# Side-chain swaps in a nanobody modelled against a DUF3791 protein

The target was a DUF3791 domain-containing protein from Prevotellaceae, possibly one domain of it: MDKIRYINMCITQFGKAFGMPSDMSFNYLKEHKALDFIDECYAAEHLLSLDDAIHDMLIISRRNGGTI

The starting nanobody (VHH), numbered sequentially along its chain, was: QVQLQESGGGLVQAGGSLRLSCAASGNLDNIVLIGWYRQAPGKERELVAGINEEGGTLYADSVKGRFTISRDNAKNTVYLQMNSLKPEDTAVYYCAVIKLPSSNSRILETYWGQGTQVTVSS

Here is the predicted structure of the unmutated complex.
Amino acid sequence: MDKIRYINMCITQFGKAFGMPSDMSFNYLKEHKALDFIDECYAAEHLLSLDDAIHDMLIISRRNGGTI
Amino acid sequence: QVQLQESGGGLVQAGGSLRLSCAASGNLDNIVLIGWYRQAPGKERELVAGINEEGGTLYADSVKGRFTISRDNAKNTVYLQMNSLKPEDTAVYYCAVIKLPSSNSRILETYWGQGTQVTVSS
């Protein structure tokens, strides 16, 4: 799976986990630097399970002012 | 492992107010978010408002400025104050807890209340 498709999958699946529409999920993850993290660390992240990727996005978002 | 009891739903005229309550009990360790969700007929259940353990909040754009989530730490109770209600707010409202089952887990678990009907008449 290429990087763009992987990032879109992460946005969608994070939204499903928290009941967010995809636009809310995108804005949340972008604002709290989780998408920057996935982009920068794509080589390692895309090899992880989806649950691991969601957990990592939660951690990064929390460190950067996110509520979740 | 978590039990949630909602109350405060009902019928109200447009422009009115309601306050929903959610009493939480059971294993409340490792909470990621306590939230209010709603589901209108034919639609998916969607996040309305959430609050974390530190008191941080987030809101759906459709309710910002009208709804306020808060918590009473002494009672393990979360509230949704709903002002300036519109017919579009008509839905079943659910309380939910999203948590990790232990500090070692990376898999989220979601616990739901039974739901409370909110009906806003024009």

Structures and binding changes were all computed by prediction, and none was measured.

The site combined helices and loops. Target Phe18 met binder Val32, Tyr37, Ile98 and Leu108, while the backbone of target Gly19 paired with that of framework Leu47. CDR2 lay along target Thr67 and Ile68 at the end of the chain, and binder Glu54 formed a salt bridge with target Arg62. CDR3 faced a polar patch made of target Asp51, Asp52, His55 and Asp56. Each mutant was built on, and compared with, the best design so far, called the template.

## The target's tail and polar patch

The binder was first altered by two CDR2 swaps, Asn52 to His and Gly56 to Leu. Its predicted grip was greatly loosened. Asn52 had rested on target Thr67 and hydrogen-bonded to its backbone, while Gly56 had only grazed that residue. The mutant could not be placed reliably, so its contacts were unknown. Either larger side chain may have crowded the target's tail.

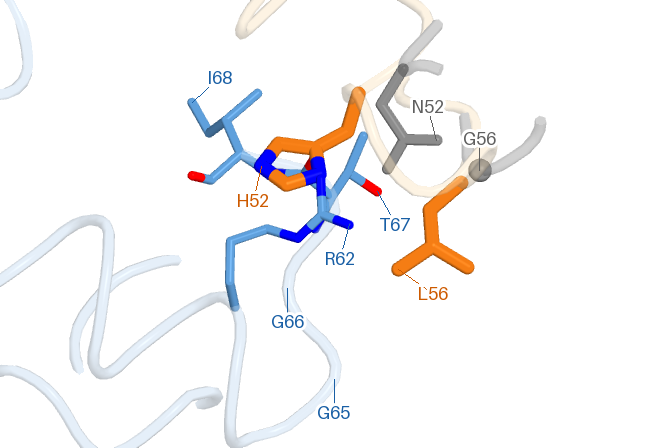
Asn52 to His and Gly56 to Leu, overlaid on the template's pose near target Arg62 and Gly65 to Ile68, with old side chains gray, new ones orange and target residues blue. Here and below, any dashes link polar atoms that lie close in one sampled model; the description keeps to bonds found in a majority of the models.

Swapping binder Leu33 to Met and Ser105 to Asp lowered predicted binding potency. Met33 retained the packing on target Ile68, but Asp105 lacked even the serine's faint contact with target His55, and binder Leu58 left target Thr67. A negative charge near the target's aspartates may have been unfavorable, although neither swap was tested alone.

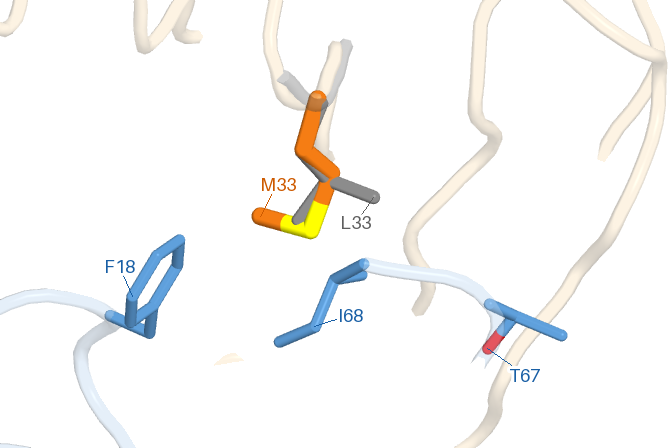
Binder Leu33 to Met, with target Phe18, Thr67 and Ile68.

The mutant combining Leu33 to Val and Leu100 to Asp fell far short of the template in modelled binding. The shorter Val33 no longer reached target Ile68, and Asp100 hydrogen-bonded to target His55 where leucine had packed. Binder Val32 also lost target Phe18, while binder Leu58 picked up target Met24. The new bond apparently could not offset the lost nonpolar contacts or the added charge.

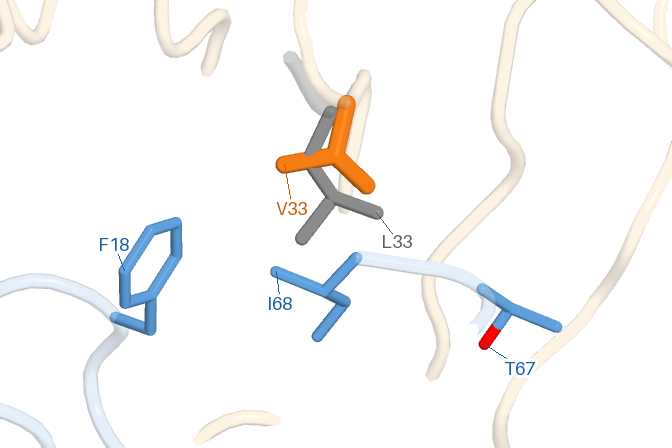
Binder Leu33 to Val, with target Phe18, Thr67 and Ile68.

With binder Asn52 changed to Asp and Arg106 to His, the computed grip weakened sharply. Arg106 had packed on target Asp52 and His55, formed salt bridges with Asp52 and Asp56, and hydrogen-bonded to His55. No dependable pose emerged for the mutant. Aspartate lacks asparagine's side-chain hydrogen-bond donor, and histidine is shorter than arginine and mostly neutral, so either swap could have contributed.

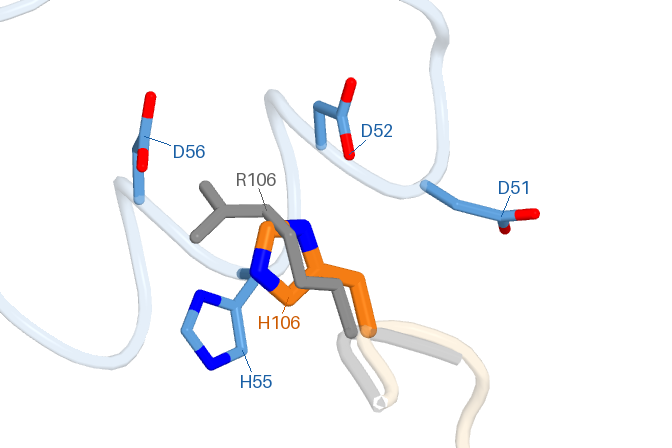
Binder Arg106 to His, with target Asp51, Asp52, His55 and Asp56.

## Target Phe18 and the adjoining surface

Changing binder Ile34 to Met and Leu108 to Ile left the nanobody predicted to be far less potent. Position 34 had no steady target contact in either form, and Ile108 still packed on target Phe18. The losses lay elsewhere: binder Val32 left target Phe18 and Leu58, and binder Ile107 left target Asp51. Binder Leu58 again gained target Met24. These scattered changes suggested that the binder sat differently on the site.

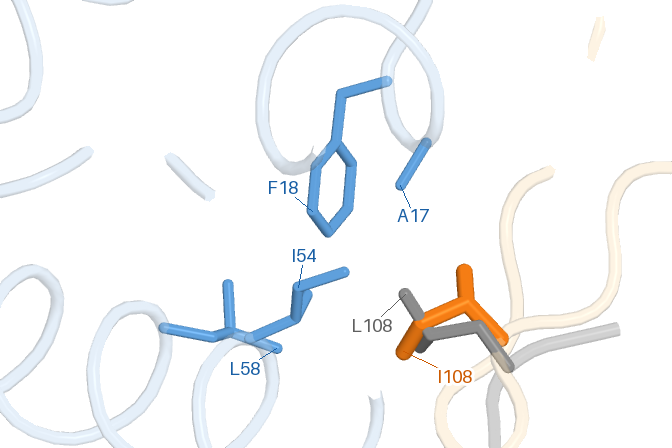
Binder Leu108 to Ile, with target Ala17, Phe18, Ile54 and Leu58.

The Val32 to Trp mutant underperformed the template by a wide margin in predicted binding. This CDR1 valine had nestled against target Phe18 and Leu58, and with tryptophan the complex had no trustworthy arrangement. The indole was probably too large for the space, despite suiting its nonpolar character.

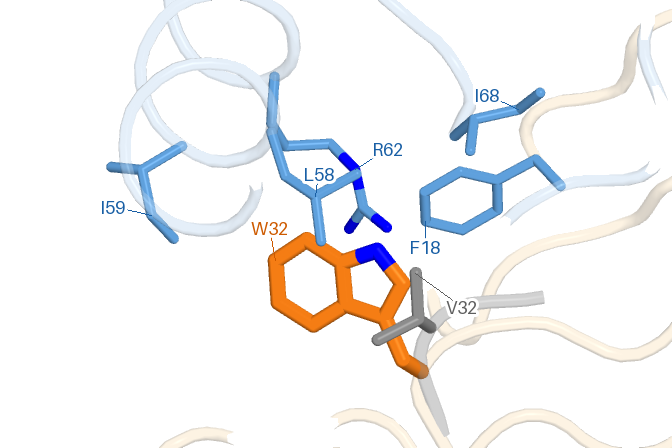
Binder Val32 to Trp, with target Phe18, Leu58, Ile59, Arg62 and Ile68.

The binder was next altered by Val32 to Met together with Asn52 to Phe. Its modelled hold became much weaker, and the pose was again uncertain. Methionine is longer than the valine that had fitted against target Phe18, and phenylalanine cannot make asparagine's side-chain hydrogen bond. The two effects could not be separated.

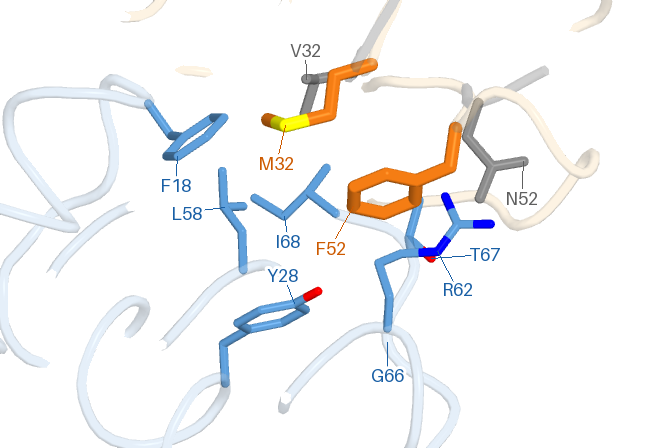
Binder Val32 to Met and Asn52 to Phe, overlaid on the template's pose, with target Phe18, Tyr28, Leu58, Arg62, Thr67 and Ile68.

Swapping binder Leu58 to Ile and Leu108 to Pro greatly reduced expected potency. Leu58 had covered target Thr67 and Ile68, whereas Ile58 kept Thr67 but exchanged Ile68 for Met24 and Tyr28. Pro108 still touched target Phe18 and binder Tyr37 gained target Gly19, but binder Val32 lost Phe18. The added contacts did not appear to replace those that were lost.

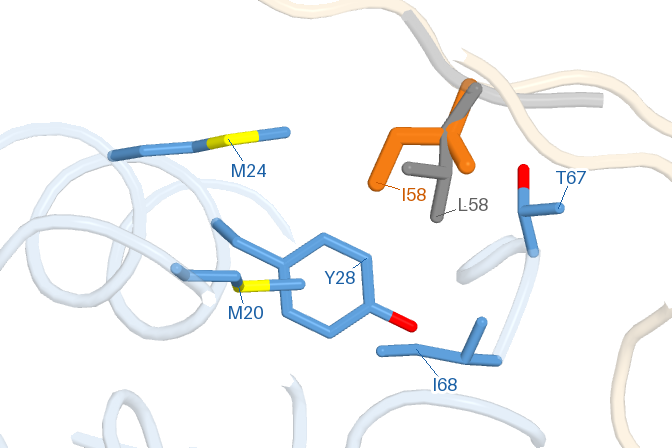
Binder Leu58 to Ile, with target Met20, Met24, Tyr28, Thr67 and Ile68.

## The target's aspartates and Thr67

The mutant carrying Arg106 to Ser and Ile107 to Val roughly matched the template in predicted binding and was not carried forward. Ser106 gave up the salt bridges but hydrogen-bonded to target Asp52 and packed on His55. Val107 touched target Asp51 as isoleucine had. A positive charge therefore seemed dispensable here, perhaps because water already weakens salt bridges at a protein's surface.

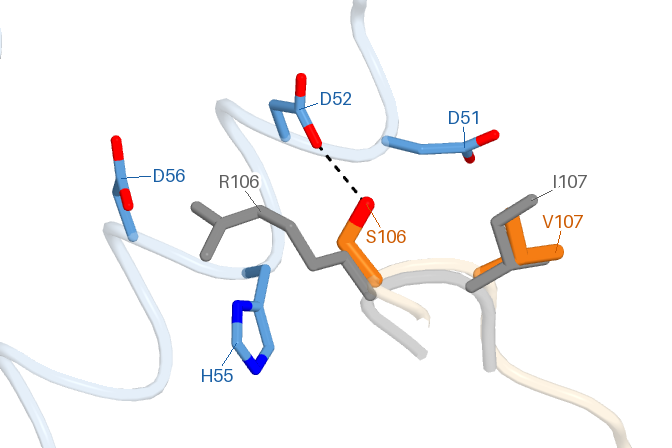
Binder Arg106 to Ser and Ile107 to Val, with target Asp51, Asp52, His55 and Asp56.

The binder was then altered by Leu58 to Ala alone. Its computed grip was severely loosened, and no credible pose remained. A methyl group presumably offered too little surface to replace the leucine's packing on target Thr67 and Ile68.

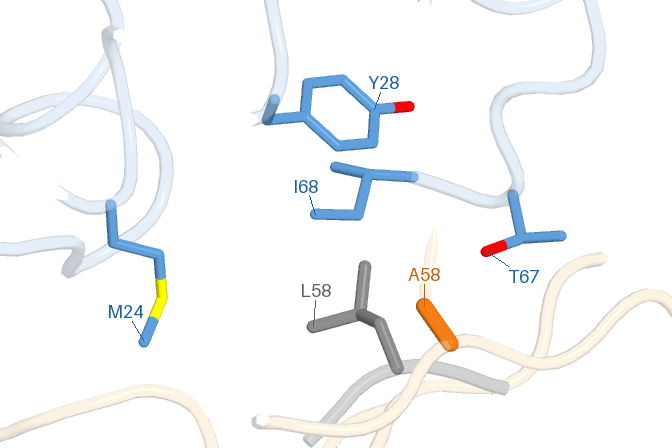
Binder Leu58 to Ala, with target Met24, Tyr28, Thr67 and Ile68.

Changing binder Asn52 to Glu and Thr57 to His also made predicted binding far weaker. Both original residues had hydrogen-bonded to target Thr67, in Thr57's case through the backbone. The mutant's placement was too uncertain to show whether either bond survived. Glutamate's extra length and lack of a donor offered one explanation, but histidine could also have disturbed the loop.

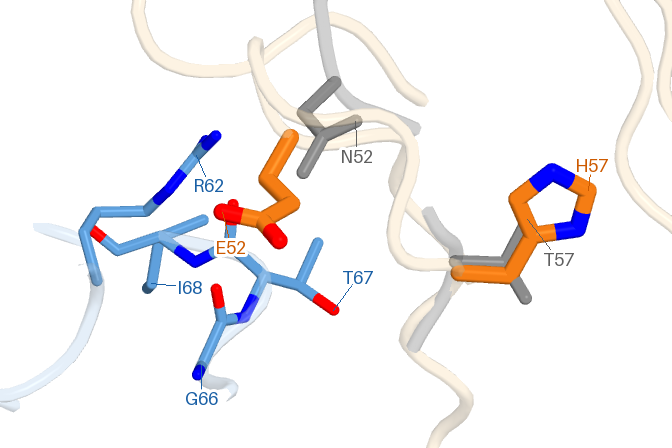
Binder Asn52 to Glu and Thr57 to His, overlaid on the template's pose, with target Arg62, Gly66, Thr67 and Ile68.

## The binder's loops and their footing

The Pro101 to Ala mutant outperformed the template in predicted binding and replaced it. Neither residue made steady contact with the target, so contacts did not explain the gain. Removing proline's backbone constraint may have let CDR3 settle more comfortably.

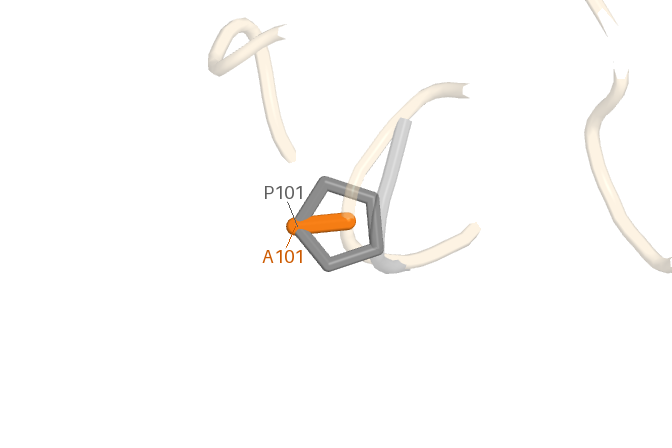
Binder Pro101 to Ala, with no target residue close enough to be drawn.

The Ala101 template was altered by Leu58 to Pro and Leu100 to Tyr. Its modelled grip tightened, and both swaps were carried forward. Leu100 had only brushed target His55 in this template, whereas Tyr100 packed on it and hydrogen-bonded to it, as suits an uncharged ring with a hydroxyl. Pro58 preserved the packing on target Thr67 and Ile68.

Binder Asn52 additionally reached target Arg62 and the Ile68 backbone, and binder Tyr37 gained target Gly19. In exchange, binder Val32, Leu33 and Leu47 lost target Leu58, Ile68 and Met20, respectively. The improvement could be credited only to the pair of swaps.

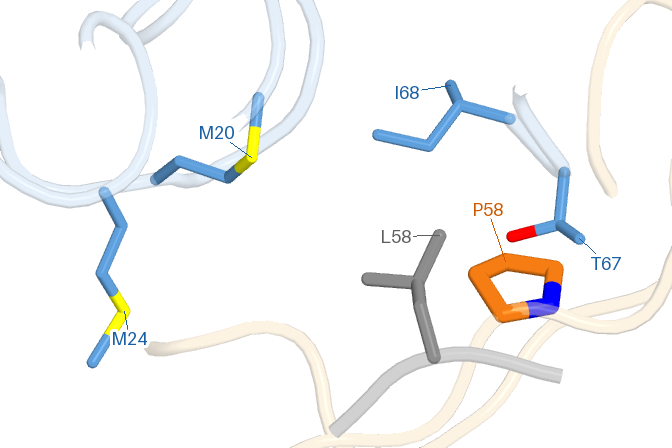
Binder Leu58 to Pro, with target Met20, Met24, Thr67 and Ile68.

Swapping binder Ile31 to Val left expected potency about the same, and the template was retained. Neither side chain engaged the target steadily, which was consistent with the missing methylene mattering little.

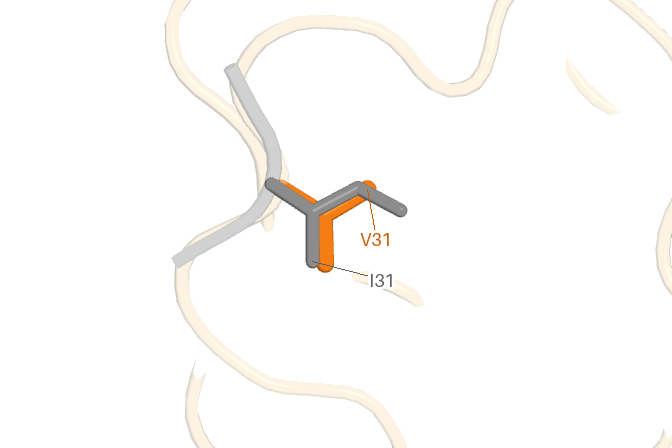
Binder Ile31 to Val, with no target residue close enough to be drawn.

The mutant combining Ile34 to Thr with Pro58 back to Leu surpassed the template in computed binding and took its place. Thr34, like isoleucine, made no steady target contact, and Leu58 covered target Thr67 and Ile68 as proline had. Binder Val32 and Leu33 now both packed on target Ile68, and binder Leu47 recovered target Met20, while binder Asn52 gave up target Arg62 and Ile68. Fuller nonpolar packing may have outweighed the lost hydrogen bond, although the share of each swap was unresolved.

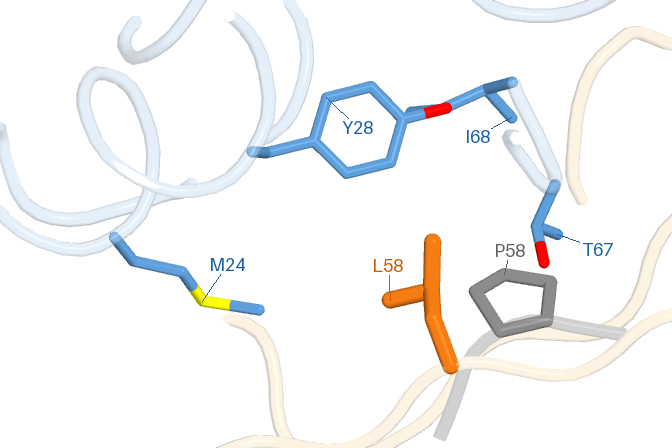
Binder Pro58 to Leu, with target Met24, Tyr28, Thr67 and Ile68.

The binder was altered by Asn52 to Gln alone. Its predicted grip was loosened greatly, so the template stood. Gln52 packed on target Thr67 and Ile68 but lost the hydrogen bond to the Thr67 backbone. Binder Glu54 lost its salt bridge to target Arg62, binder Val32 left target Ile68, and binder Leu58 traded target Thr67 for Met24. A hydrogen bond gained between binder Arg106 and target His55 did not compensate. Since the amide was preserved, the position appeared to need asparagine's reach as well as its chemistry.

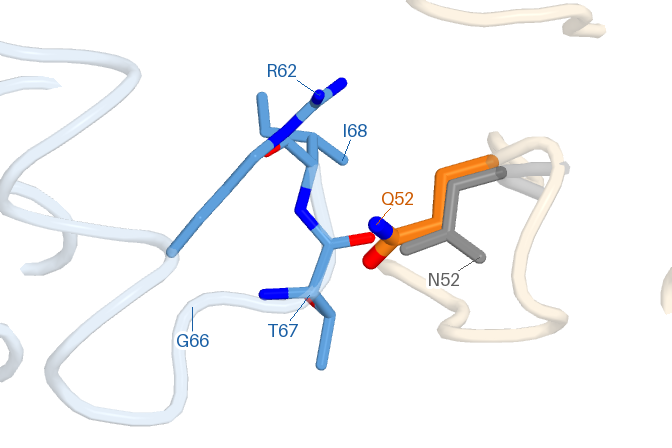
Binder Asn52 to Gln, with target Arg62, Gly66, Thr67 and Ile68.

## The interface as a whole

The best design carried Ile34 to Thr, Leu100 to Tyr and Pro101 to Ala. It had a confidently modelled interface and was predicted to bind far better than the start.

Its sequence was: QVQLQESGGGLVQAGGSLRLSCAASGNLDNIVLTGWYRQAPGKERELVAGINEEGGTLYADSVKGRFTISRDNAKNTVYLQMNSLKPEDTAVYYCAVIKYASSNSRILETYWGQGTQVTVSS

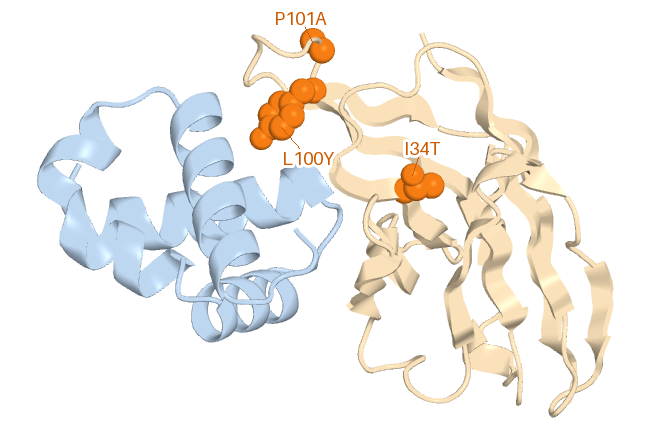
The final complex, with the target pale blue, the binder pale orange and side chains differing from the start as orange spheres.

The predictions favored a close fit around the target's tail. Binder Asn52 supplied a short, neutral amide to the Thr67 backbone, supported by binder Thr57 and by the salt bridge from binder Glu54 to target Arg62. Every mutant that replaced Asn52 fared far worse, although only glutamine was tested alone. Binder position 58 called for a nonpolar side chain covering both target Thr67 and Ile68, which leucine or proline provided.

At target Phe18, the models favored a compact Val32 alongside binder Tyr37, Ile98 and Leu108, with binder Leu47 pairing with the neighboring Gly19 backbone. At target His55 they favored a design with neutral, hydrogen-bonding Tyr100, while binder position 106 tolerated arginine or serine. Ala101 helped without touching the target.

The predictions argued against bulk at binder position 32, alanine at 58, and any change that drew Val32 off target Phe18 or shifted binder residue 58 toward target Met24. With less certainty, they also disfavored new aspartates in CDR3 near the target's acidic patch.